The target is a SCO1/SenC family protein from Rickettsia, possibly a single domain of it: MIKIILKPIKFALKDQKGKVFNDKDLKEHLSLIYFGVTYSLDDENALKKIEDIIKILQKENIVVQTVFITLDPINDTSEVLKKYLENIDNNFIGLTGTIDDITQVANEFKVFYEPKTFDTETGKYELKHSNFVYLISSDGKFLKHYCLGLPKNDR

The starting design is a 69-residue minibinder: MSEEAVEYFNESLVLAVIRFYLKNQDMPYEERLRRIDEMTDEMREEFAEEEGLSEDGAEDVFETFRSLQ

A model of the two together, with the target as the first chain:
Amino acid sequence: MIKIILKPIKFALKDQKGKVFNDKDLKEHLSLIYFGVTYSLDDENALKKIEDIIKILQKENIVVQTVFITLDPINDTSEVLKKYLENIDNNFIGLTGTIDDITQVANEFKVFYEPKTFDTETGKYELKHSNFVYLISSDGKFLKHYCLGLPKNDR
Amino acid sequence: MSEEAVEYFNESLVLAVIRFYLKNQDMPYEERLRRIDEMTDEMREEFAEEEGLSEDGAEDVFETFRSLQ
Repeated sequence: MIKIILKPIKFALKDQKGKVFNDKDLKEHLSLIYFGVTYSLDDENALKKIEDIIKILQKENIVVQTVFITLDPINDTSEVLKKYLENIDNNFIGLTGTIDDITQVANEFKVFYEPKTFDTETGKYELKHSNFVYLISSDGKFLKHYCLGLPKNDR
Repeated sequence: MSEEAVEYFNESLVLAVIRFYLKNQDMPYEERLRRIDEMTDEMREEFAEEEGLSEDGAEDVFETFRSLQ
């Protein structure tokens, strides 16, 4: 039996306002973290489902921090994230950084993703990746991850 | 089985886990992990049974576990 034991998460990134956001900023509140790219409709839909969860919890006076981390920091700069999240929910925190910083944080969460490819049929870039939301404790520790929809490879 | 039913279930699961966590903040971390795993498994088994999913169909819905190392 293989048990997944995650050590305390360590990272430092930049939010959509250009401010530093690091692992210490995951404390005091539960966090829902989602990794994706701004040019994926599926990722946008996942963020909207997370927003629906947050709206329910808000009616119960429960505060949960919502965090989107890009897997394509070259395309998804702080300015791109700011515009993107304004169309979804201004309370989402959007994180970007260097390629090395994103690689490091993705490894901490064991996120699988591939280099982006150009789909000649749609004329759009695609980046295949794990489609999980990650639940992080108020102590900054991993609790569980979930897929909110059907698996993408399930047809 | 509809995408809407799966989405509603997964939202309900996340909500249930968050509510459990908040009610049990004094519980040791390793015990919280174990209880969250058990809760997740129980709710998924109940959903699969209610939807009439075969063993293969339930595995397809929840195959996301295979992405963990």

The binder's first helix lays V14, L15, I18 and L22 across a hydrophobic target surface that includes L30, I53, L57 and Y146. On the same helix, R19 forms a salt bridge with target E60, and Y21 hydrogen-bonds to target S138. The opening loop lies by target L148 and L150, and the second helix covers target L143 and K144.

All structures and binding outcomes here are computed, not measured. Each round changes the incumbent, the best design so far.

## Round 1

Binder V6 rests on target L150, while S67 has no steady partner. What does V6->F/S67->P do?

Prediction: The pair is harmless but brings no gain, so the starting design stays. F6 touches target G149 and L150, and P67 meets K110 and F132, but binder N10 loses a hydrogen bond to the target backbone. These effects may cancel.

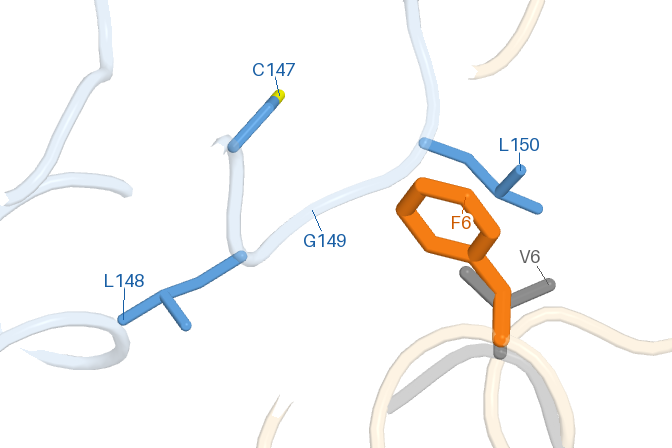
V6->F beside target C147 to L150, with the old side chain gray, the new one orange and target residues blue. The close-ups each come from a single predicted structure, whose polar contacts are dashed; the text counts only contacts that most of the models share.

## Round 2

Binder L33 leans on target L143, and binder M1 makes no lasting contact. How does M1->L/L33->V fare?

Prediction: It stabilizes the complex and becomes the incumbent. Neither new residue holds the target, yet the binder adopts a different pose, with E7 and F9 along the target strand from K144 to C147. That rearrangement may explain the gain, but neither change can be credited alone.

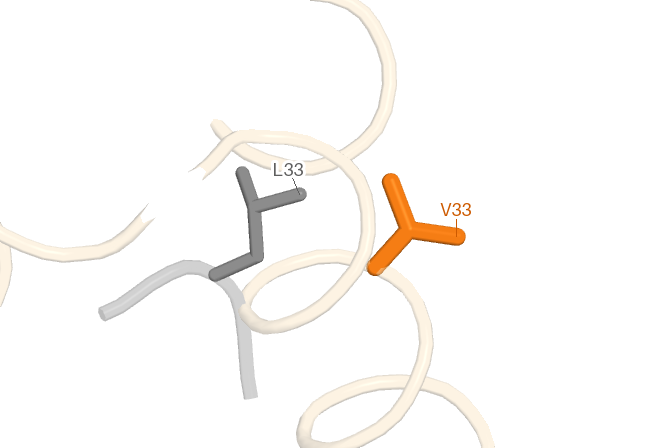
L33->V, with the old binder laid onto the new pose and no target residue close enough to draw.

## Round 3

Binder V14 sits against target I53 and Y146. What follows from V14->I?

Prediction: The change is neutral and is not kept. I14 has the same partners, while binder F9 loses touch with Y146 and E11 with I53. The extra carbon may simply displace neighboring contacts.

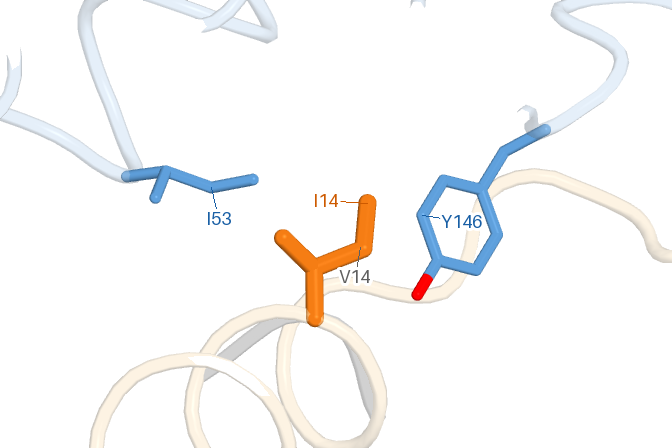
V14->I with target I53 and Y146.

## Round 4

Binder E7 forms a salt bridge with target K144, touches Y146 and makes a backbone hydrogen bond with C147. R19 pairs with target E60. What about E7->I/R19->Q?

Prediction: The complex is strongly destabilized. I7 retains the Y146 and C147 contacts and Q19 hydrogen-bonds to E60, but both salt bridges vanish, as does binder Y21's bond to the target S138 backbone. Losing the charge pairs is the likely cost.

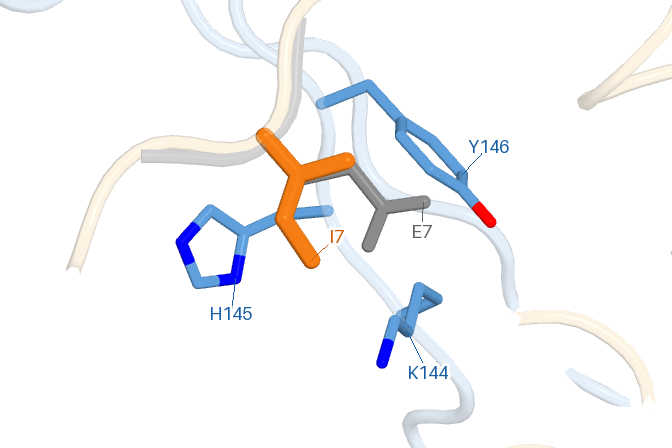
E7->I with target K144, H145 and Y146.

## Round 5

Binder E11 lies against target I53 and I56, and L68 against target L143. How does E11->L/L68->M turn out?

Prediction: The pair is harmful. L11 keeps both isoleucines and adds target D52, while M68 still touches L143. The contacts do not explain the decline.

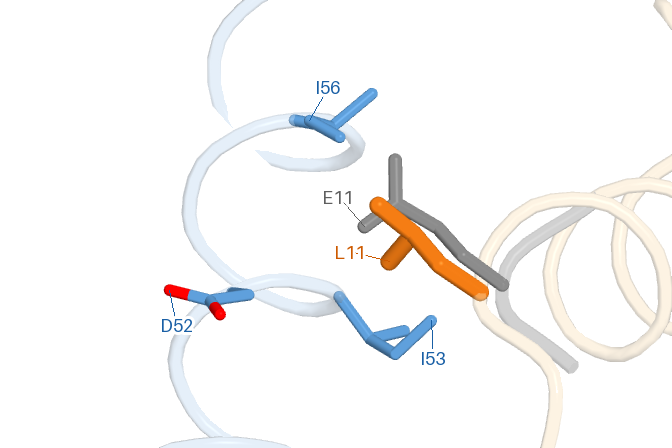
E11->L with target D52, I53 and I56.

## Round 6

Binder F9 nestles among target K49, I53, V133, Y146 and L148, its backbone bonded to C147. L22 touches target L30 and I62. What does F9->M/L22->F do?

Prediction: It destabilizes the complex. F22 keeps the same partners, but M9 has no stable contact, and binder V6 and E7 lose contacts too. This suggests that the ring at position 9 anchors the loop.

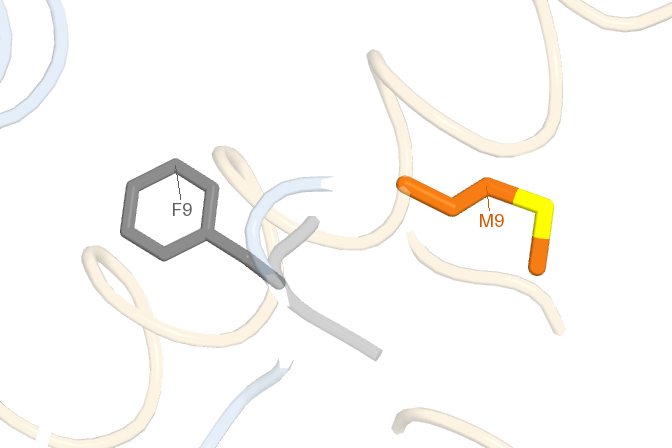
F9->M, with the old binder laid onto the new pose and no target residue within drawing range.

## Round 7

Binder E4 grazes target H145, and Q69 has no regular partner. What comes of E4->T/Q69->F?

Prediction: This is harmful. T4 sits free of the target and F69 only brushes target K141. A largely exposed ring may be unfavorable, but such faint contacts settle little.

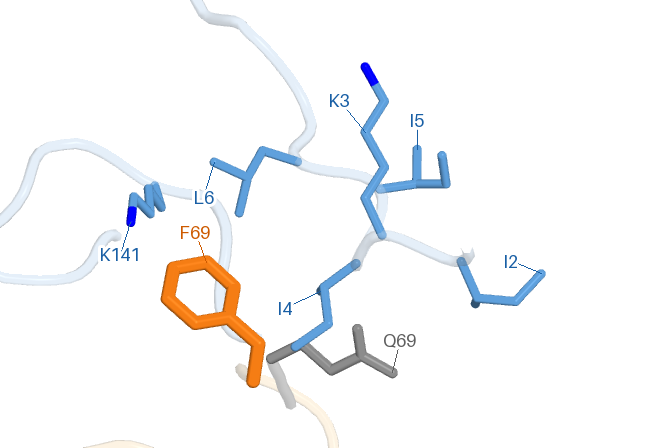
Q69->F near target I2 to L6 and K141.

## Round 8

Binder R19 forms its salt bridge with target E60. What happens with R19->I alone?

Prediction: The change is very harmful. I19 scarcely reaches target L57 and I62, binder I18 loses target V64, and Y21 loses its bond to the S138 backbone. As in round 4, the long, positive side chain appears to secure this end of the helix.

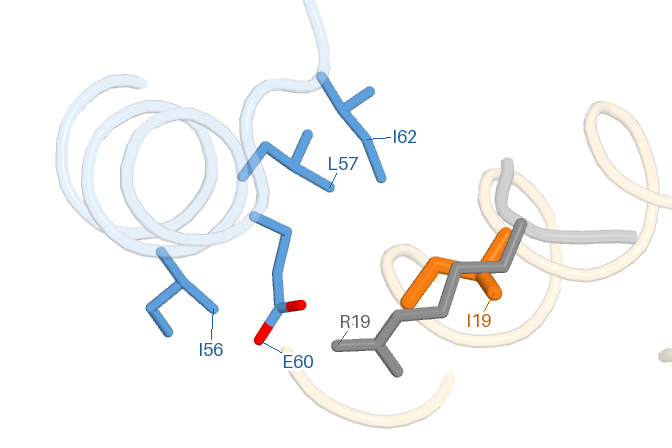
R19->I with target I56, L57, E60 and I62.

## Round 9

Binder I18 fits among target L30, L57, V64 and L135, while Q69 remains unengaged. How does I18->F/Q69->L fare?

Prediction: It greatly destabilizes the complex. F18 adds target L32 and L143, and L69 skims K141, but binder Y21 again loses its backbone bond to S138. The ring may wedge the helix out of position despite touching more, though L69 could contribute.

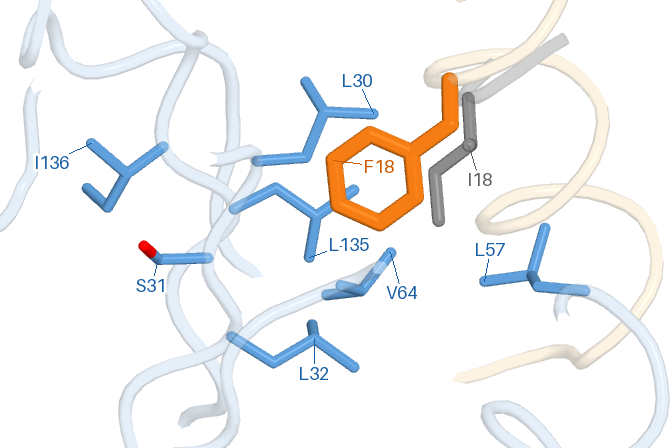
I18->F among target L30, L32, L57, V64 and L135.

## Round 10

Binder F9 occupies its hydrophobic site, and L13 rests on target Y146. What is the effect of F9->L/L13->F?

Prediction: The pair is very harmful. L9 no longer reaches target V133, F13 hardly meets Y146, and binder T64 loses a hydrogen bond to target K144. Both replacements seem to fit less closely around Y146.

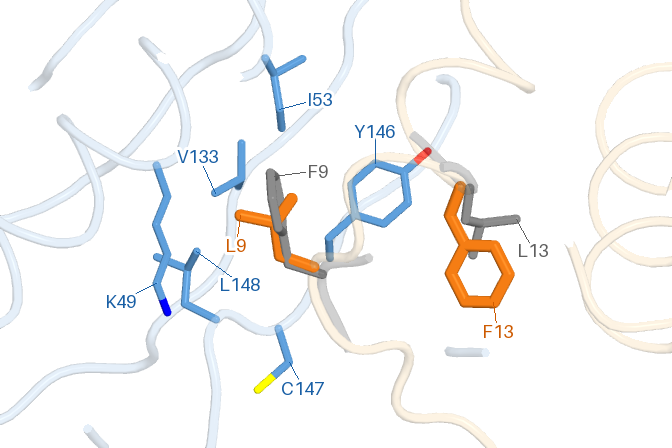
F9->L/L13->F with target K49, I53, V133 and Y146 to L148.

## Round 11

Binder E7 engages target K144, Y146 and C147, with F9 seated alongside. What about E7->D/F9->L?

Prediction: The complex is destabilized. D7 keeps the salt bridge and backbone bond but loses Y146. L9 retains the ring's partners, although binder V6, E11 and L15 each give up a contact. Smaller side chains may preserve the chemistry without the fit.

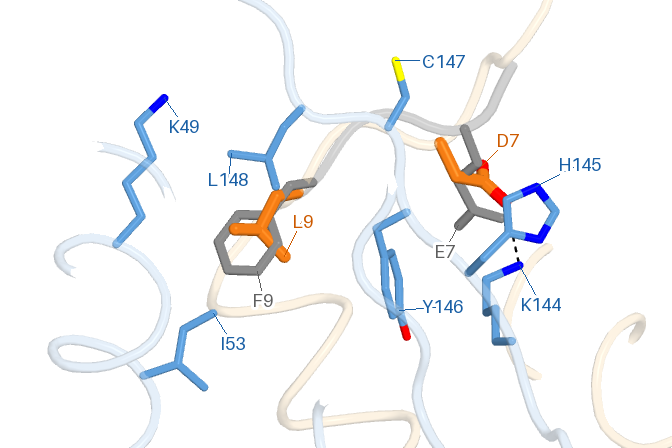
E7->D/F9->L with target K49, I53 and K144 to L148.

## Round 12

Binder E11 touches target I53 and I56, and Q69 has no firm contact. Where does E11->S/Q69->I lead?

Prediction: It sharply destabilizes the complex. S11 touches only I53, I69 finds no partner, and the pose shifts, with binder E7 trading target K144 for K49. Glutamate's longer side chain may help hold the helix in place, though the two changes cannot be separated.

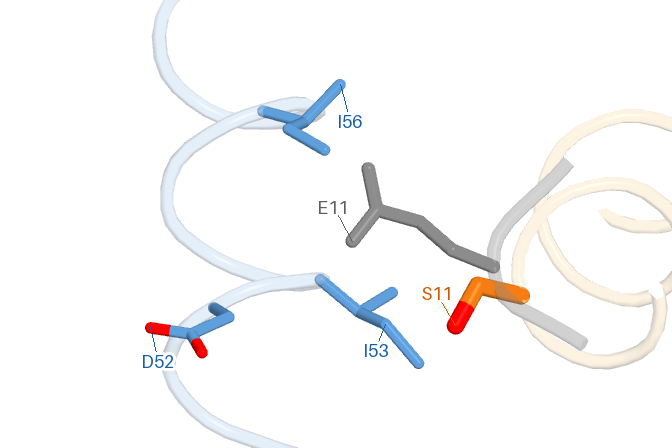
E11->S with target D52, I53 and I56.

## Round 13

Binder L68 lies against target L143. What does L68->F do?

Prediction: The change is helpful and gives a new incumbent. F68 spans target S137, K141 and L143, and binder F65 now touches L143 too. The broad ring probably covers this patch better than leucine, or the methionine of round 5.

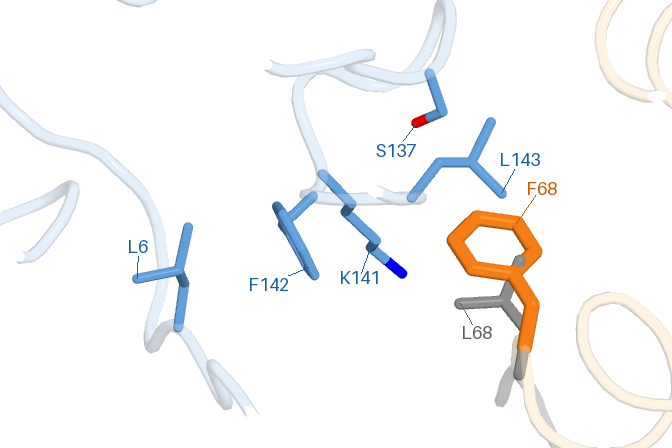
L68->F with target L6, S137, K141, F142 and L143.

## Round 14

Binder E4 now grazes target M1, while L22 touches target L30 and I62. How does E4->D/L22->F turn out?

Prediction: It is harmless, without displacing the incumbent. D4 makes no steady contact, F22 keeps leucine's partners, and binder Q25 loses its hydrogen bond to target S138. This apparent tolerance of F22 points to F9->M as the problem in round 6.

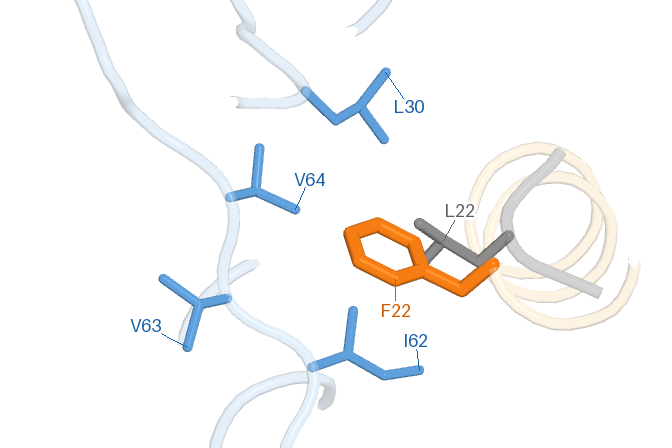
L22->F with target L30, I62, V63 and V64.

## Round 15

Binder D37 has no lasting target contact in this pose. What follows from D37->N?

Prediction: Stability is about unchanged, and the change is dropped. N37 is also unengaged, so the charge seems dispensable. Binder Y8 gains a hydrogen bond to the target K152 backbone, while Q25 loses its bond to S138.

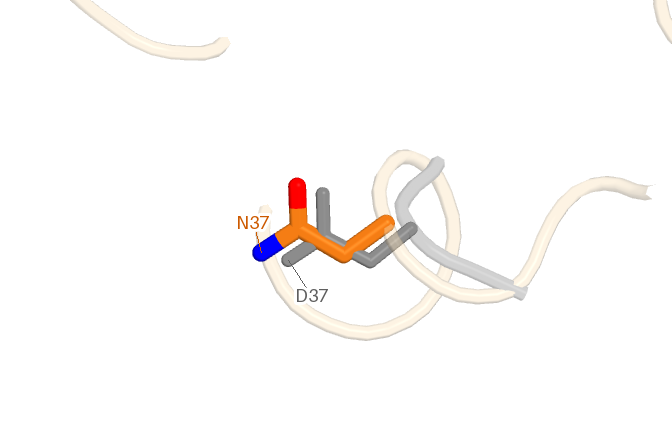
D37->N, with no target residue near enough to draw.

## Round 16

Binder V14 touches target I53 and Y146, while S67, in the fourth helix, has no steady partner. What does V14->I/S67->P do?

Prediction: The pair is very harmful. I14 reproduces the contact pattern of the neutral round 3, and P67 stays off the target, so contacts do not explain the drop. Proline may distort the helix just before F68, a residue absent when round 1 tolerated it in the original pose.

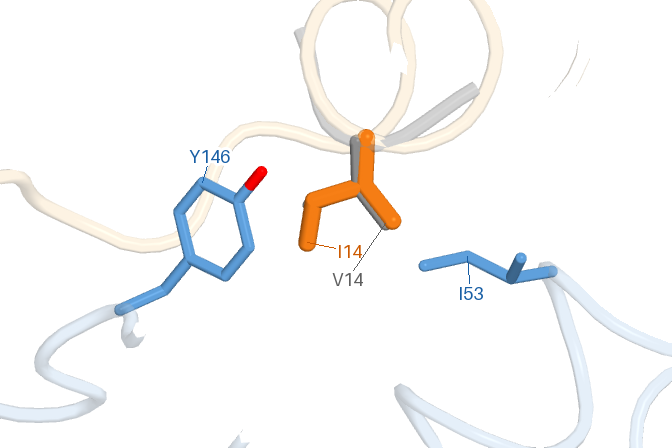
V14->I with target I53 and Y146.

## Round 17

Binder Q69 now brushes target K141. How does Q69->N fare?

Prediction: It is harmless, and the incumbent stands. N69 makes the same faint contact, suggesting that either amide suits this position.

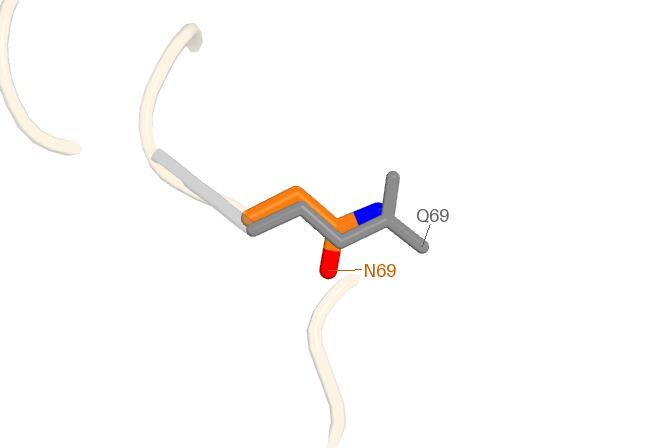
Q69->N, with no target residue in drawing range.

## Round 18

Binder D56, in the fourth helix, makes no regular target contact. What comes of D56->E?

Prediction: The change is neutral and is not adopted. E56 keeps the charge and also stays clear of the target, which probably explains the indifference.

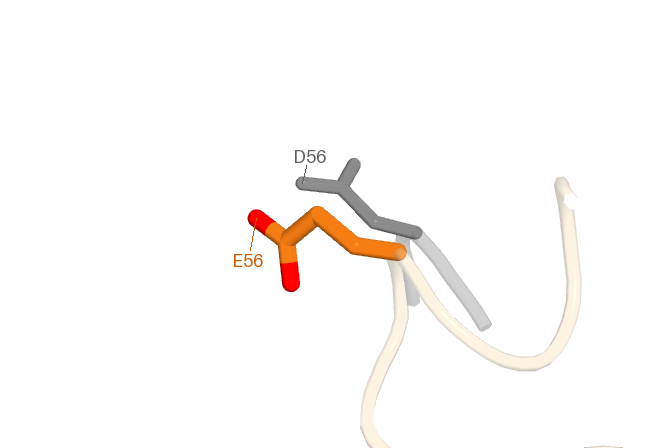
D56->E, with no target residue close enough to show.

## What the target wants

The best design comes from round 13 and carries M1->L/L33->V/L68->F. It is predicted to form a far more stable complex than the start, with a confidently modelled interface.

Its sequence is: LSEEAVEYFNESLVLAVIRFYLKNQDMPYEERVRRIDEMTDEMREEFAEEEGLSEDGAEDVFETFRSFQ

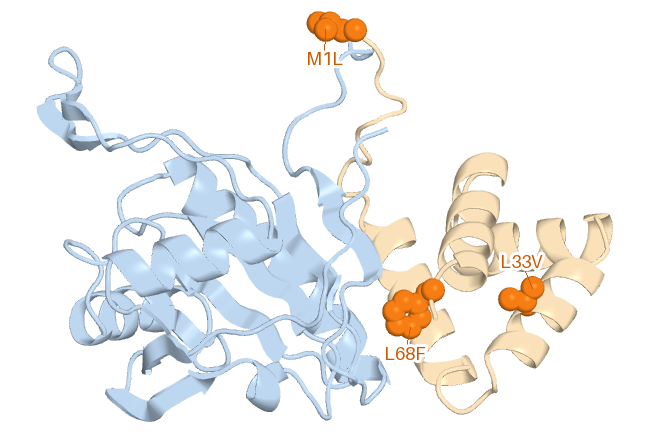
The whole final complex, with the target pale blue, the binder pale orange and side chains that differ from the start as orange spheres.

The predictions favor a close-fitting aliphatic face of binder L13, V14, L15 and I18 over target L30, I53, L57 and Y146, with some latitude at positions 14 and 22. Aromatic rings flank it: binder F9 by target I53, V133 and Y146, and F68 over target K141 and L143. They also favor binder R19 opposite target E60, E7 opposite K144, a glutamate at position 11, and Y21 hydrogen-bonded to target S138.

The clearest thing to avoid is removing the charge at binder position 19. Evidence from paired changes also argues against smaller or more flexible residues at 9, rings at 13 or 18, proline before F68, and hydrophobic residues at 69. Touching more target residues does not by itself improve predicted binding.